# Reading a minibinder interface through its mutations

How does a small protein cover an oily surface while accommodating the charged and polar groups scattered across it? Burying hydrocarbon is favorable, but taking water from a polar group is costly unless a new partner replaces it. That is the problem facing a 69-residue minibinder against a sugar ABC transporter ATP-binding protein from Pseudomonadota.

Target sequence: MINQHPGGERPAAGLVMEQIGKRFASVTALNAVTLRLNPGEIHGLIGENGAGKSTLIKILAGVYQADSGSATLDGHPLPLGNPAAIEAAGIRVIHQELNLIPHFTVAESVFLGQEYRTRWGALDRRRMKAATAQFFQQNWQLAIDPERLVRDLSLAERKLVQIARALIDGAARLVVFDEPTAPWRRRRPVWSPPLSCACATRALPFCIFPTTSMR

Starting binder: MTLEEFIKMLRKLIKKNPELMMITLIAAADSKGLKIRLKKTKDGKRYVEINQLEPDEDGIFRTYDIFLN

Structure prediction before any mutation:
């Protein structure tokens, strides 16, 4: 039991948001909110949930800057207020609204903003279609046609495209679900947290949310 | 895809990629009319409970459990 250097230089842990404040005009949306997610944790945003939850998620997604406080992922400062940089840091937000373009194909939708290119700079459509089909088959055992249009997909299939887009590059470190309503579609007494899921790094265990029993 | 096919896919997926199974379930639950809860048995085994929010044609609300460990 050595007390001289407790833990030494321990690896930085998961997500830390400290003392986050956010105000809109005269209305305080967040007042010194602190959130810590360890690697492999699922954390629900419960309590007085409608008031500041979407604001906190938008700050984490880089849509808003915080007025005060700080945020780190694995010990590295997060560039709040910069959605592209937050996404590059491995934070992926899955919105309830799909924001998919109906006339795009599955492959185009999965690779939007992350397209493969040939050595001459043209779009590598063959590679993107193959990667899309492989992702669906390997992970969901679904033979999706990567040239099928989004407008011809079911709502569930559109959700899978949304997930594939968030995960196809293998760089996700934290997955955040932005649900304006809980999985319970009707307002009920709070039974479990709104769903927020965190996967801090690829080397770390996955996150689990709380809830309940079988028939 | 039917609910039964979706659940079957999730049961296969939990064995290969538990993180993706949870992500898939959480993201698609609303579109499938599902409520999700994480529970433990008395001996500490974790599972996800999946409940239908709307009944089948026969008026029955079905429940599914998927064990995580």
């Amino acid at each position: 039991m050595i007390n001289q250097h407790p833990g030494g230089e321990r690896p930085a842990a998961g997500l830390v948001m400290e003392q986050i404040g956010k105000r809109f005009a005269s209305v305080t949306a967040l007042n010194a909110v602190t959130l810590r997610l360890n690697p492999g944790e699922i954390h629900g945003l419960i309590g007085e949930n409608g008031a500041g939850k979407s604001t906190l998620i938008k700050i984490l997604a880089g849509v808003y800057q915080a007025d005060s406080g700080s945020a780190t992922l694995d010990g590295h400062p997060l560039p709040l207020g910069n959605p592209a940089a937050i996404e590059a840091a491995g934070i992926r937000v899955i919105h309830q609204e799909l924001n998919l373009i109906p006339h795009f194909t599955v492959a185009e939708s999965v690779f939007l903003g992350q397209e493969y290119r040939t050595r001459w700079g043209a779009l590598d459509r063959r590679r993107m279609k193959a990667a899309t089909a492989q992702f669906f088959q390997q992970n969901w055992q679904l033979a999706i046609d990567p040239e099928r249009l989004v407008r011809d997909l079911s709502l569930a299939e559109r959700k899978l495209v949304q997930i594939a887009r968030a995960l196809i590059d293998g760089a996700a470190r934290l997955v955040v679900f932005d649900e304006p309503t809980a999985p319970w579609r009707r307002r009920r007494p709070v039974w479990s947290p709104p769903l927020s899921c965190a996967c801090a790094t690829r080397a770390l265990p996955f996150c689990i949310f709380p809830t309940t029993s079988m028939r | 895809m039917t609910l039964e096919e979706f659940i079957k896919m999730l049961r296969k997926l939990i064995k290969k990629n538990p993180e993706l199974m949870m992500i898939t379930l959480i993201a698609a639950a609303d579109s499938k009319g599902l409520k999700i809860r994480l529970k433990k048995t008395k001996d500490g085994k974790r599972y996800v409970e999946i409940n239908q929010l709307e009944p089948d044609e026969d008026g029955i609300f079905r429940t599914y459990d998927i064990f995580l460990n």

Nothing here is measured: both the structures and the effects on binding are computed predictions. All mutations are in the binder, and each mutant is compared with its parent, the best design so far.

## Lysine 32 to tyrosine, lysine 35 to glutamate

Q: What happens when a helix 2 lysine turns aromatic and a strand 1 lysine turns acidic?

A: Predicted binding is much stronger, and this mutant becomes the parent. The lysines only graze the target's Ala156 and Pro183. In a shifted pose, Tyr32 rests against target Ala156 and Glu35 against target Trp184, while binder Gln52 gains a backbone hydrogen bond to target Arg188. Closer packing may explain the gain, but neither mutation can be credited alone.

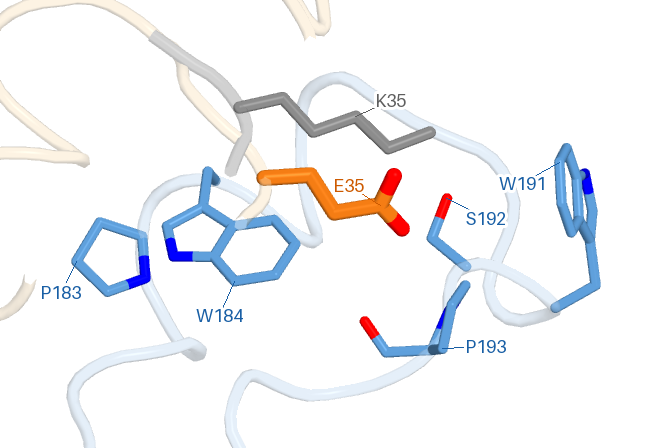
Lysine 35 to glutamate near target Pro183 and Trp184, with the old side chain gray, the new one orange and target residues blue. Only one of the repeated predictions is pictured each time, with dashes for its possible hydrogen bonds; the discussion ignores those that don't recur across predictions.

## Leucine 20 to glutamine, arginine 46 to glutamate

Q: How does the binder respond to an amide in helix 2 and a reversed charge in strand 2?

A: Computed binding goes down sharply, so the parent stays. Binder Leu20 lies against target Asn139 and Trp140, whereas glutamine keeps only Asn139. Position 46, previously free of the target, now brushes its Leu195. Removing hydrocarbon from beside the tryptophan is a plausible cost, though the charge reversal may contribute.

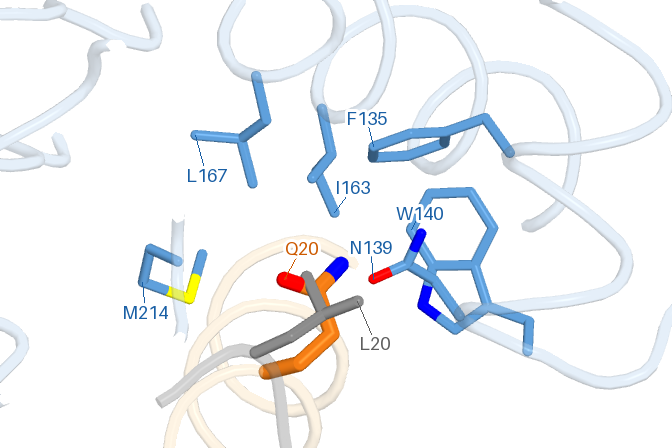
Leucine 20 to glutamine, beside target Asn139 and Trp140.

## Lysine 16 to tyrosine, alanine 28 to lysine

Q: What follows from a ring in helix 1 and a long, charged side chain in helix 2?

A: The pair is predicted to impair binding and is dropped. The binder adopts a different pose, trading its Lys16 hydrogen bond to the backbone of target Gln138 for tyrosine packing against target Asn139. Position 28 moves from a light touch on target Lys159 to one on Gly47. Either the lost bond or the added bulk could be responsible.

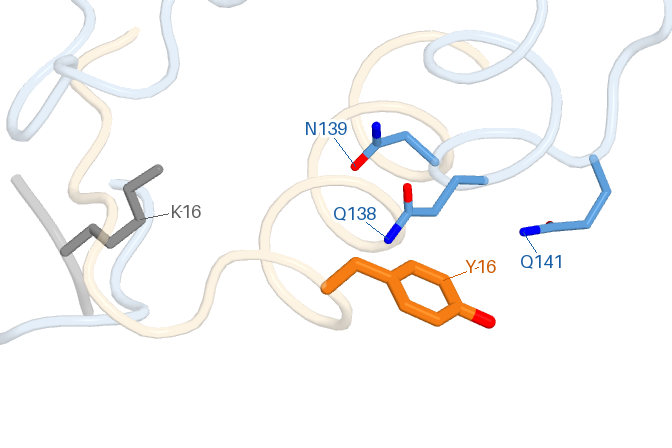
Lysine 16 to tyrosine near target Gln138 and Asn139, with the old binder overlaid on the new pose.

## Proline 18 to isoleucine, serine 31 to phenylalanine

Q: What if helix 2 takes on two large hydrophobic side chains?

A: Predicted binding is much weaker, and neither is kept. Position 18 has no stable target contact either way, and Phe31 meets the same target residues as serine, Leu155 and Ala156. The pose shifts, costing binder Glu35 and Gln52 their contacts. The ring may be too large here, although replacing proline could also alter the helix.

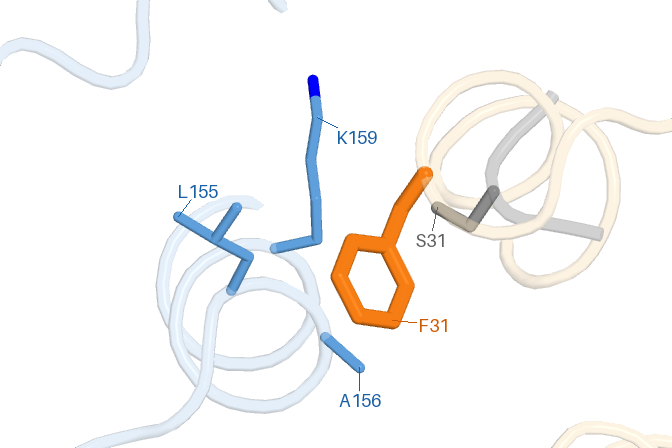
Serine 31 to phenylalanine, with target Leu155, Ala156 and Lys159.

## Serine 31 to valine

Q: How does a small, branched hydrocarbon fare at position 31?

A: Computed binding goes up, and valine is carried forward. It keeps serine's contacts with target Leu155 and Ala156 and adds Lys159, which also gains a hydrogen bond from the backbone of binder Ala27. A compact nonpolar group appears to suit this patch, even though the shifted pose again sacrifices the contacts of binder Glu35 and Gln52.

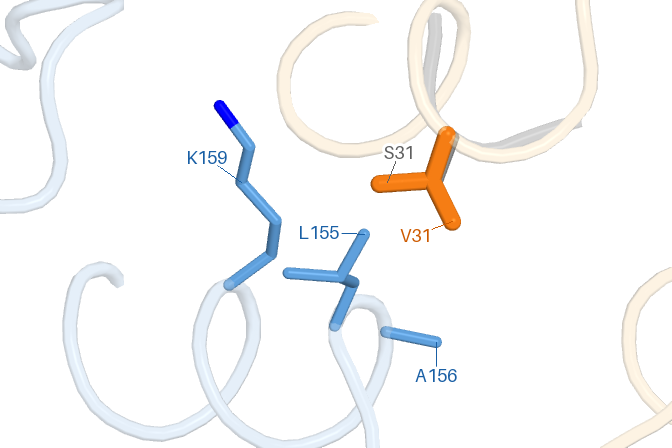
Serine 31 to valine, with target Leu155, Ala156 and Lys159.

## Alanine 28 to glutamine

Q: What does exchanging a methyl group for a longer, neutral amide do in helix 2?

A: It is predicted to impair binding severely, so alanine stays. Binder Ala28 sits against target Lys159, while Gln28, in a different pose, only skims target Glu179 and Pro180. Both longer side chains tried here come with a rearranged complex, suggesting that there is little room.

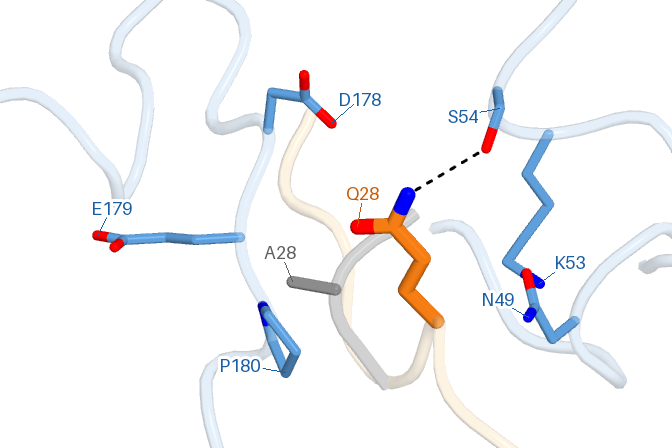
Alanine 28 to glutamine near target Glu179 and Pro180, with the old binder overlaid on the new pose.

## Glutamate 19 to threonine, alanine 29 to proline

Q: How do threonine early in helix 2 and proline further along affect the complex?

A: Predicted binding is far weaker, and the parent stands. Neither original residue has a lasting target contact. In a new pose, Thr19 makes a backbone hydrogen bond to target Arg173 and Pro29 grazes target Glu48. Proline lacks the amide hydrogen that a helix relies on, so distortion is a likely, though unisolated, cause.

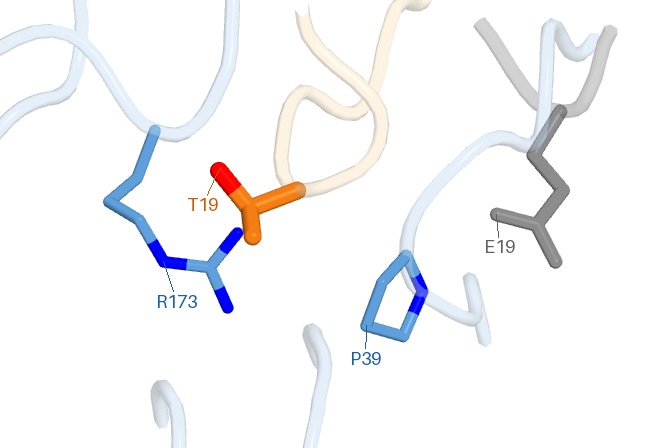
Glutamate 19 to threonine near target Pro39 and Arg173, with the old binder overlaid on the new pose.

## Leucine 34 to tryptophan

Q: What comes of placing the largest aromatic side chain in strand 1?

A: Computed binding goes down steeply, and leucine is retained. Leu34 has no settled target partner, and tryptophan only brushes target Trp184. Meanwhile, binder Ala27 and Asp30 lose their hydrogen bonds to target Lys159 and Gln96, respectively. The bulk seems to displace helix 2 for little return.

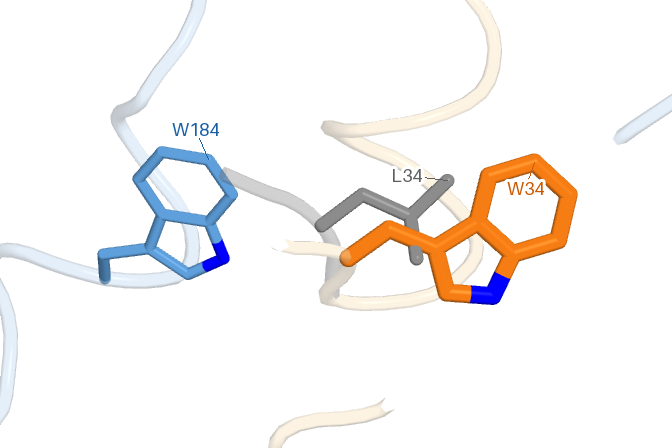
Leucine 34 to tryptophan, beside target Trp184.

## Valine 31 to leucine, arginine 37 to phenylalanine

Q: What if position 31 grows by one carbon while strand 1 trades a charge for a ring?

A: Predicted binding is weaker, so both are set aside. Leu31 keeps target Leu155 and Ala156 but loses Lys159, whose salt bridge with binder Asp30 also disappears. Position 37 gives up target Ser192 for glancing contacts with Pro193 and Leu195. Loosening around the target lysine may be the cost.

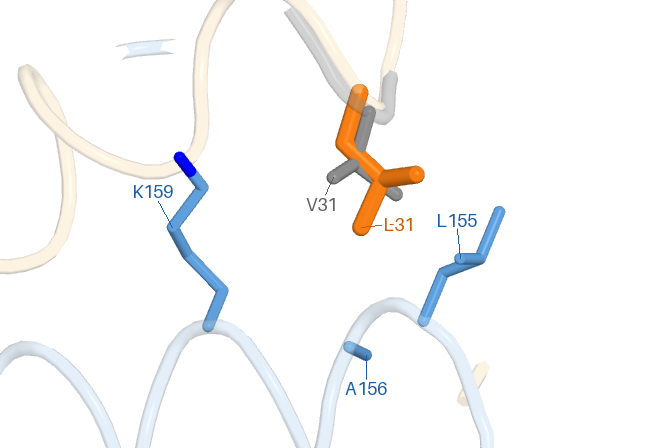
Valine 31 to leucine, with target Leu155, Ala156 and Lys159.

## Leucine 13 to tyrosine, valine 31 to methionine

Q: How does a phenol in helix 1 combine with a long, flexible side chain in helix 2?

A: Together they are predicted to impair binding greatly, and the parent remains. Position 13 moves from the fringe of target Asn139 and Trp140 onto Gln141. Met31 keeps valine's partners, but binder Met22 leaves target Ile42, binder Ile23 trades target Ile163 for Leu167, and binder Ala27 loses its hydrogen bond. Helix 2 apparently seats less well, through either mutation or both.

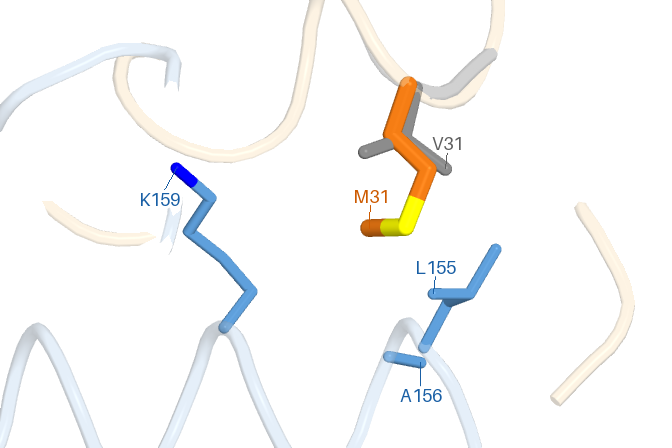
Valine 31 to methionine near target Leu155, Ala156 and Lys159, with the old binder overlaid on the new pose.

## Glutamate 19 to valine, arginine 37 to isoleucine

Q: What happens when branched hydrocarbons replace charges in helix 2 and strand 1?

A: Predicted binding is about the same, and the parent is kept. Position 19 still has no regular partner, and position 37 lets go of target Ser192. Neither charge seems essential, and some packing lost from helix 2 brings no evident net penalty.

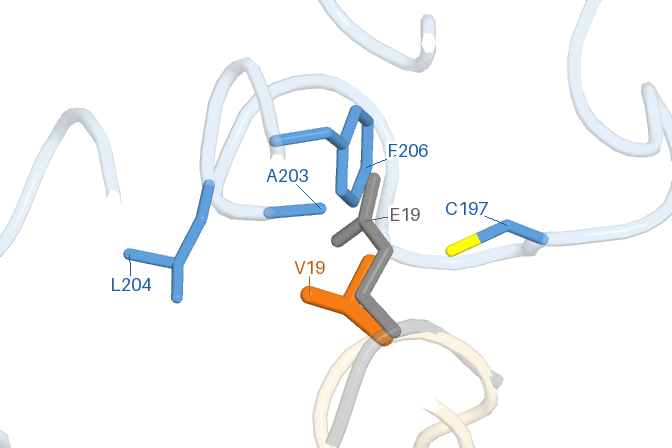
Glutamate 19 to valine near target Ala203, Leu204 and Phe206, with the old binder overlaid on the new pose.

## Isoleucine 23 to lysine, leucine 38 to threonine

Q: And when hydrocarbons in those same segments become charged or polar?

A: Computed binding goes down a long way, and the mutant is discarded. Binder Ile23 nestles among target Ile163, Val175 and Phe177. Lysine loses Ile163 and puts a charge against the other two, which is probably costly. Thr38 also loses leucine's contact with target Leu195, so the penalty may be shared.

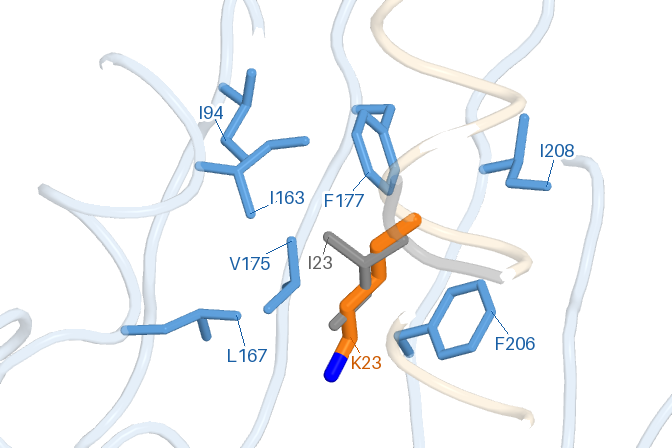
Isoleucine 23 to lysine, among target Ile163, Val175 and Phe177.

## Methionine 9 to phenylalanine, valine 31 to leucine

Q: How does leucine at 31 fare alongside a new ring in helix 1?

A: Predicted binding is weaker, leaving the parent in place. Phe9 keeps methionine's partners, target Trp140 and Leu142. Binder positions 28 and 31 again lose their packing against target Lys159. The repeated pattern points toward leucine, though it is never tested alone.

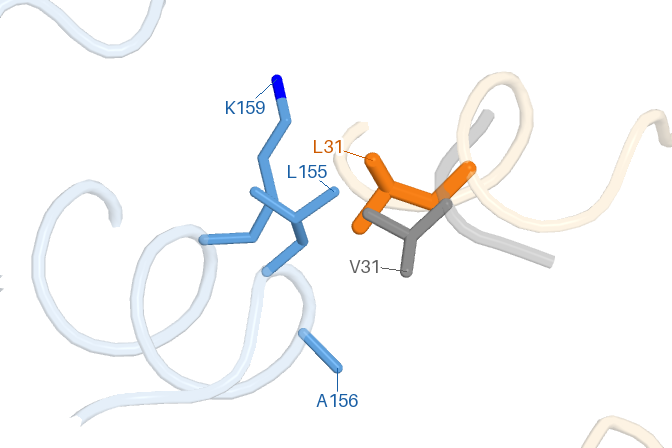
Valine 31 to leucine, beside target Leu155, Ala156 and Lys159.

## Threonine 24 to leucine

Q: What is the effect of trading a hydroxyl for more hydrocarbon midway along helix 2?

A: This mutation is predicted to impair binding heavily, so threonine stays. Binder Thr24 hydrogen-bonds to target Trp140 and touches Ile163. Leucine packs against both and adds target Leu160, but cannot form the bond. The added packing apparently fails to repay the loss of a small polar partner for the tryptophan.

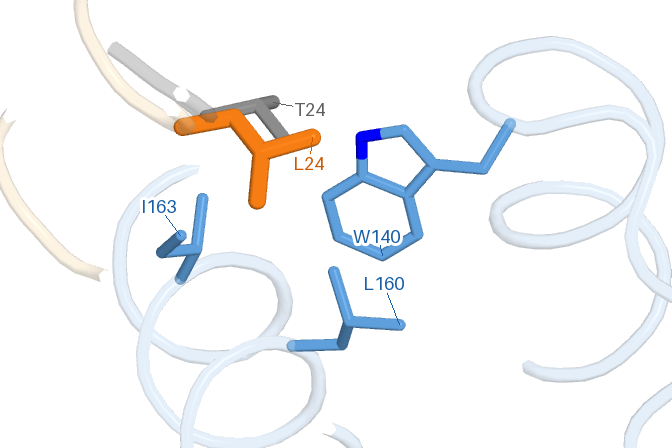
Threonine 24 to leucine, with target Trp140, Leu160 and Ile163.

## Glycine 33 to lysine, glutamate 35 to proline

Q: What if the backbone becomes less flexible in strand 1 and the loop before it?

A: Predicted binding is much weaker, and neither mutation survives. Position 33 remains without a target partner, while position 35 swaps a faint contact with target Val190 for packing against Arg187. Binder Asp30 loses its salt bridge to target Lys159. Backbone strain may contribute, since glycine permits unusual turns and proline often disrupts strands.

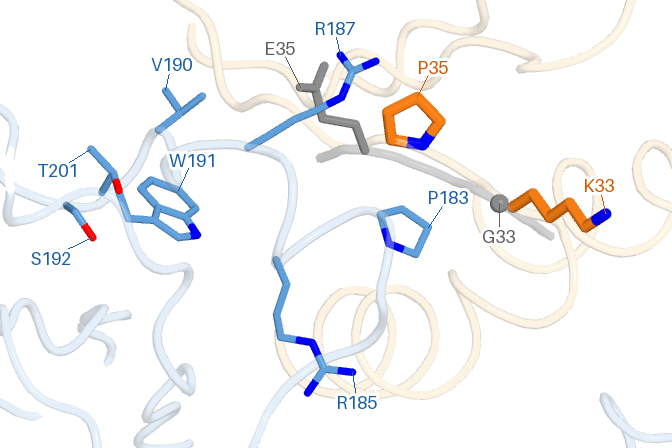
Glycine 33 to lysine and glutamate 35 to proline, with target Pro183, Arg187 and Val190.

## Leucine 38 to tyrosine, glutamate 54 to aspartate

Q: What do a ring in strand 1 and a shorter acid in a loop do?

A: Computed binding is essentially unchanged, and the parent stays. Tyr38 gives up leucine's contact with target Leu195, and position 54 has no consistent contact in either form. That packing therefore looks dispensable, which suggests that lysine at 23 is the greater burden in the earlier pair.

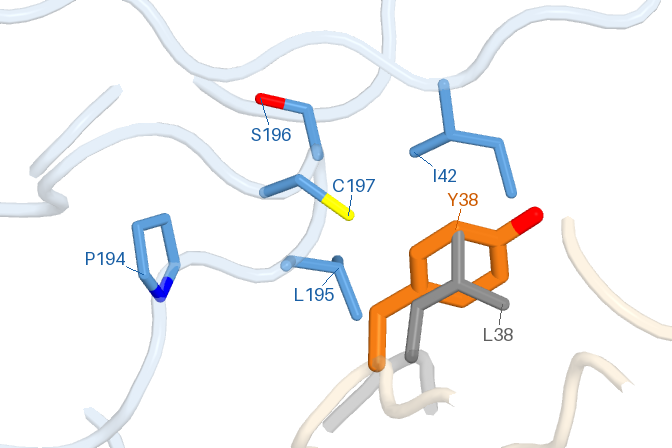
Leucine 38 to tyrosine, near target Ile42 and Leu195.

## Isoleucine 14 to alanine, phenylalanine 61 to glutamine

Q: What results from trimming a helix 1 side chain and making a loop residue polar?

A: The pair is predicted to improve binding, and both mutations are kept. Neither position steadily touches the target before or after, and binder Leu20 loses its packing against target Trp140. The contacts do not explain this gain.

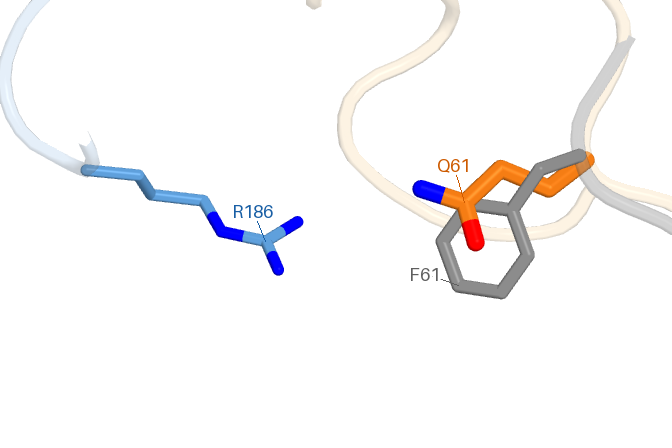
Phenylalanine 61 to glutamine with target Arg186, the old binder overlaid on the new pose.

## The resulting design and what this target wants

The last mutant is the best overall, with predicted binding far stronger than that of the start. It carries isoleucine 14 to alanine, serine 31 to valine, lysine 32 to tyrosine, lysine 35 to glutamate and phenylalanine 61 to glutamine.

Final binder: MTLEEFIKMLRKLAKKNPELMMITLIAAADVYGLEIRLKKTKDGKRYVEINQLEPDEDGIQRTYDIFLN

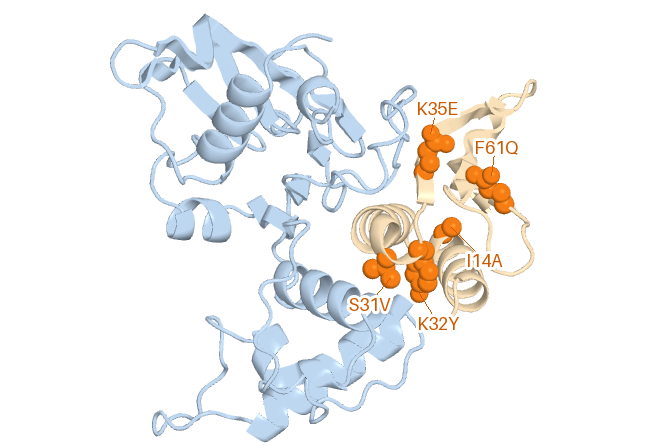
The whole final complex, with the target pale blue, the binder pale orange and side chains that differ from the start as orange spheres.

The predictions favor an interface built on binder helix 2. Its hydrophobic Ile23, Ile26 and Ala27 cover the target's Ile163, Val175 and Phe177. Polar groups suit positions with a partner: binder Thr24 with target Trp140, and binder Asp30 with target Gln96 and Lys159. Near the target's Leu155, Ala156 and Lys159, the favored binder residues are a small alanine at 28, a compact valine at 31 and tyrosine at 32, the last tested only with glutamate at 35. Binder Met9 and Ile36 flank this core, against target Trp140 and Trp184.

The predictions disfavor leucine at binder position 24, longer side chains at 28 and tryptophan at 34. With less certainty, because the mutations come in pairs, they also argue against glutamine at 20, a charge at 23, side chains larger than valine at 31, and proline at 29 or 35. Across the series, a well-seated helix 2 appears to matter more to predicted binding than added bulk does.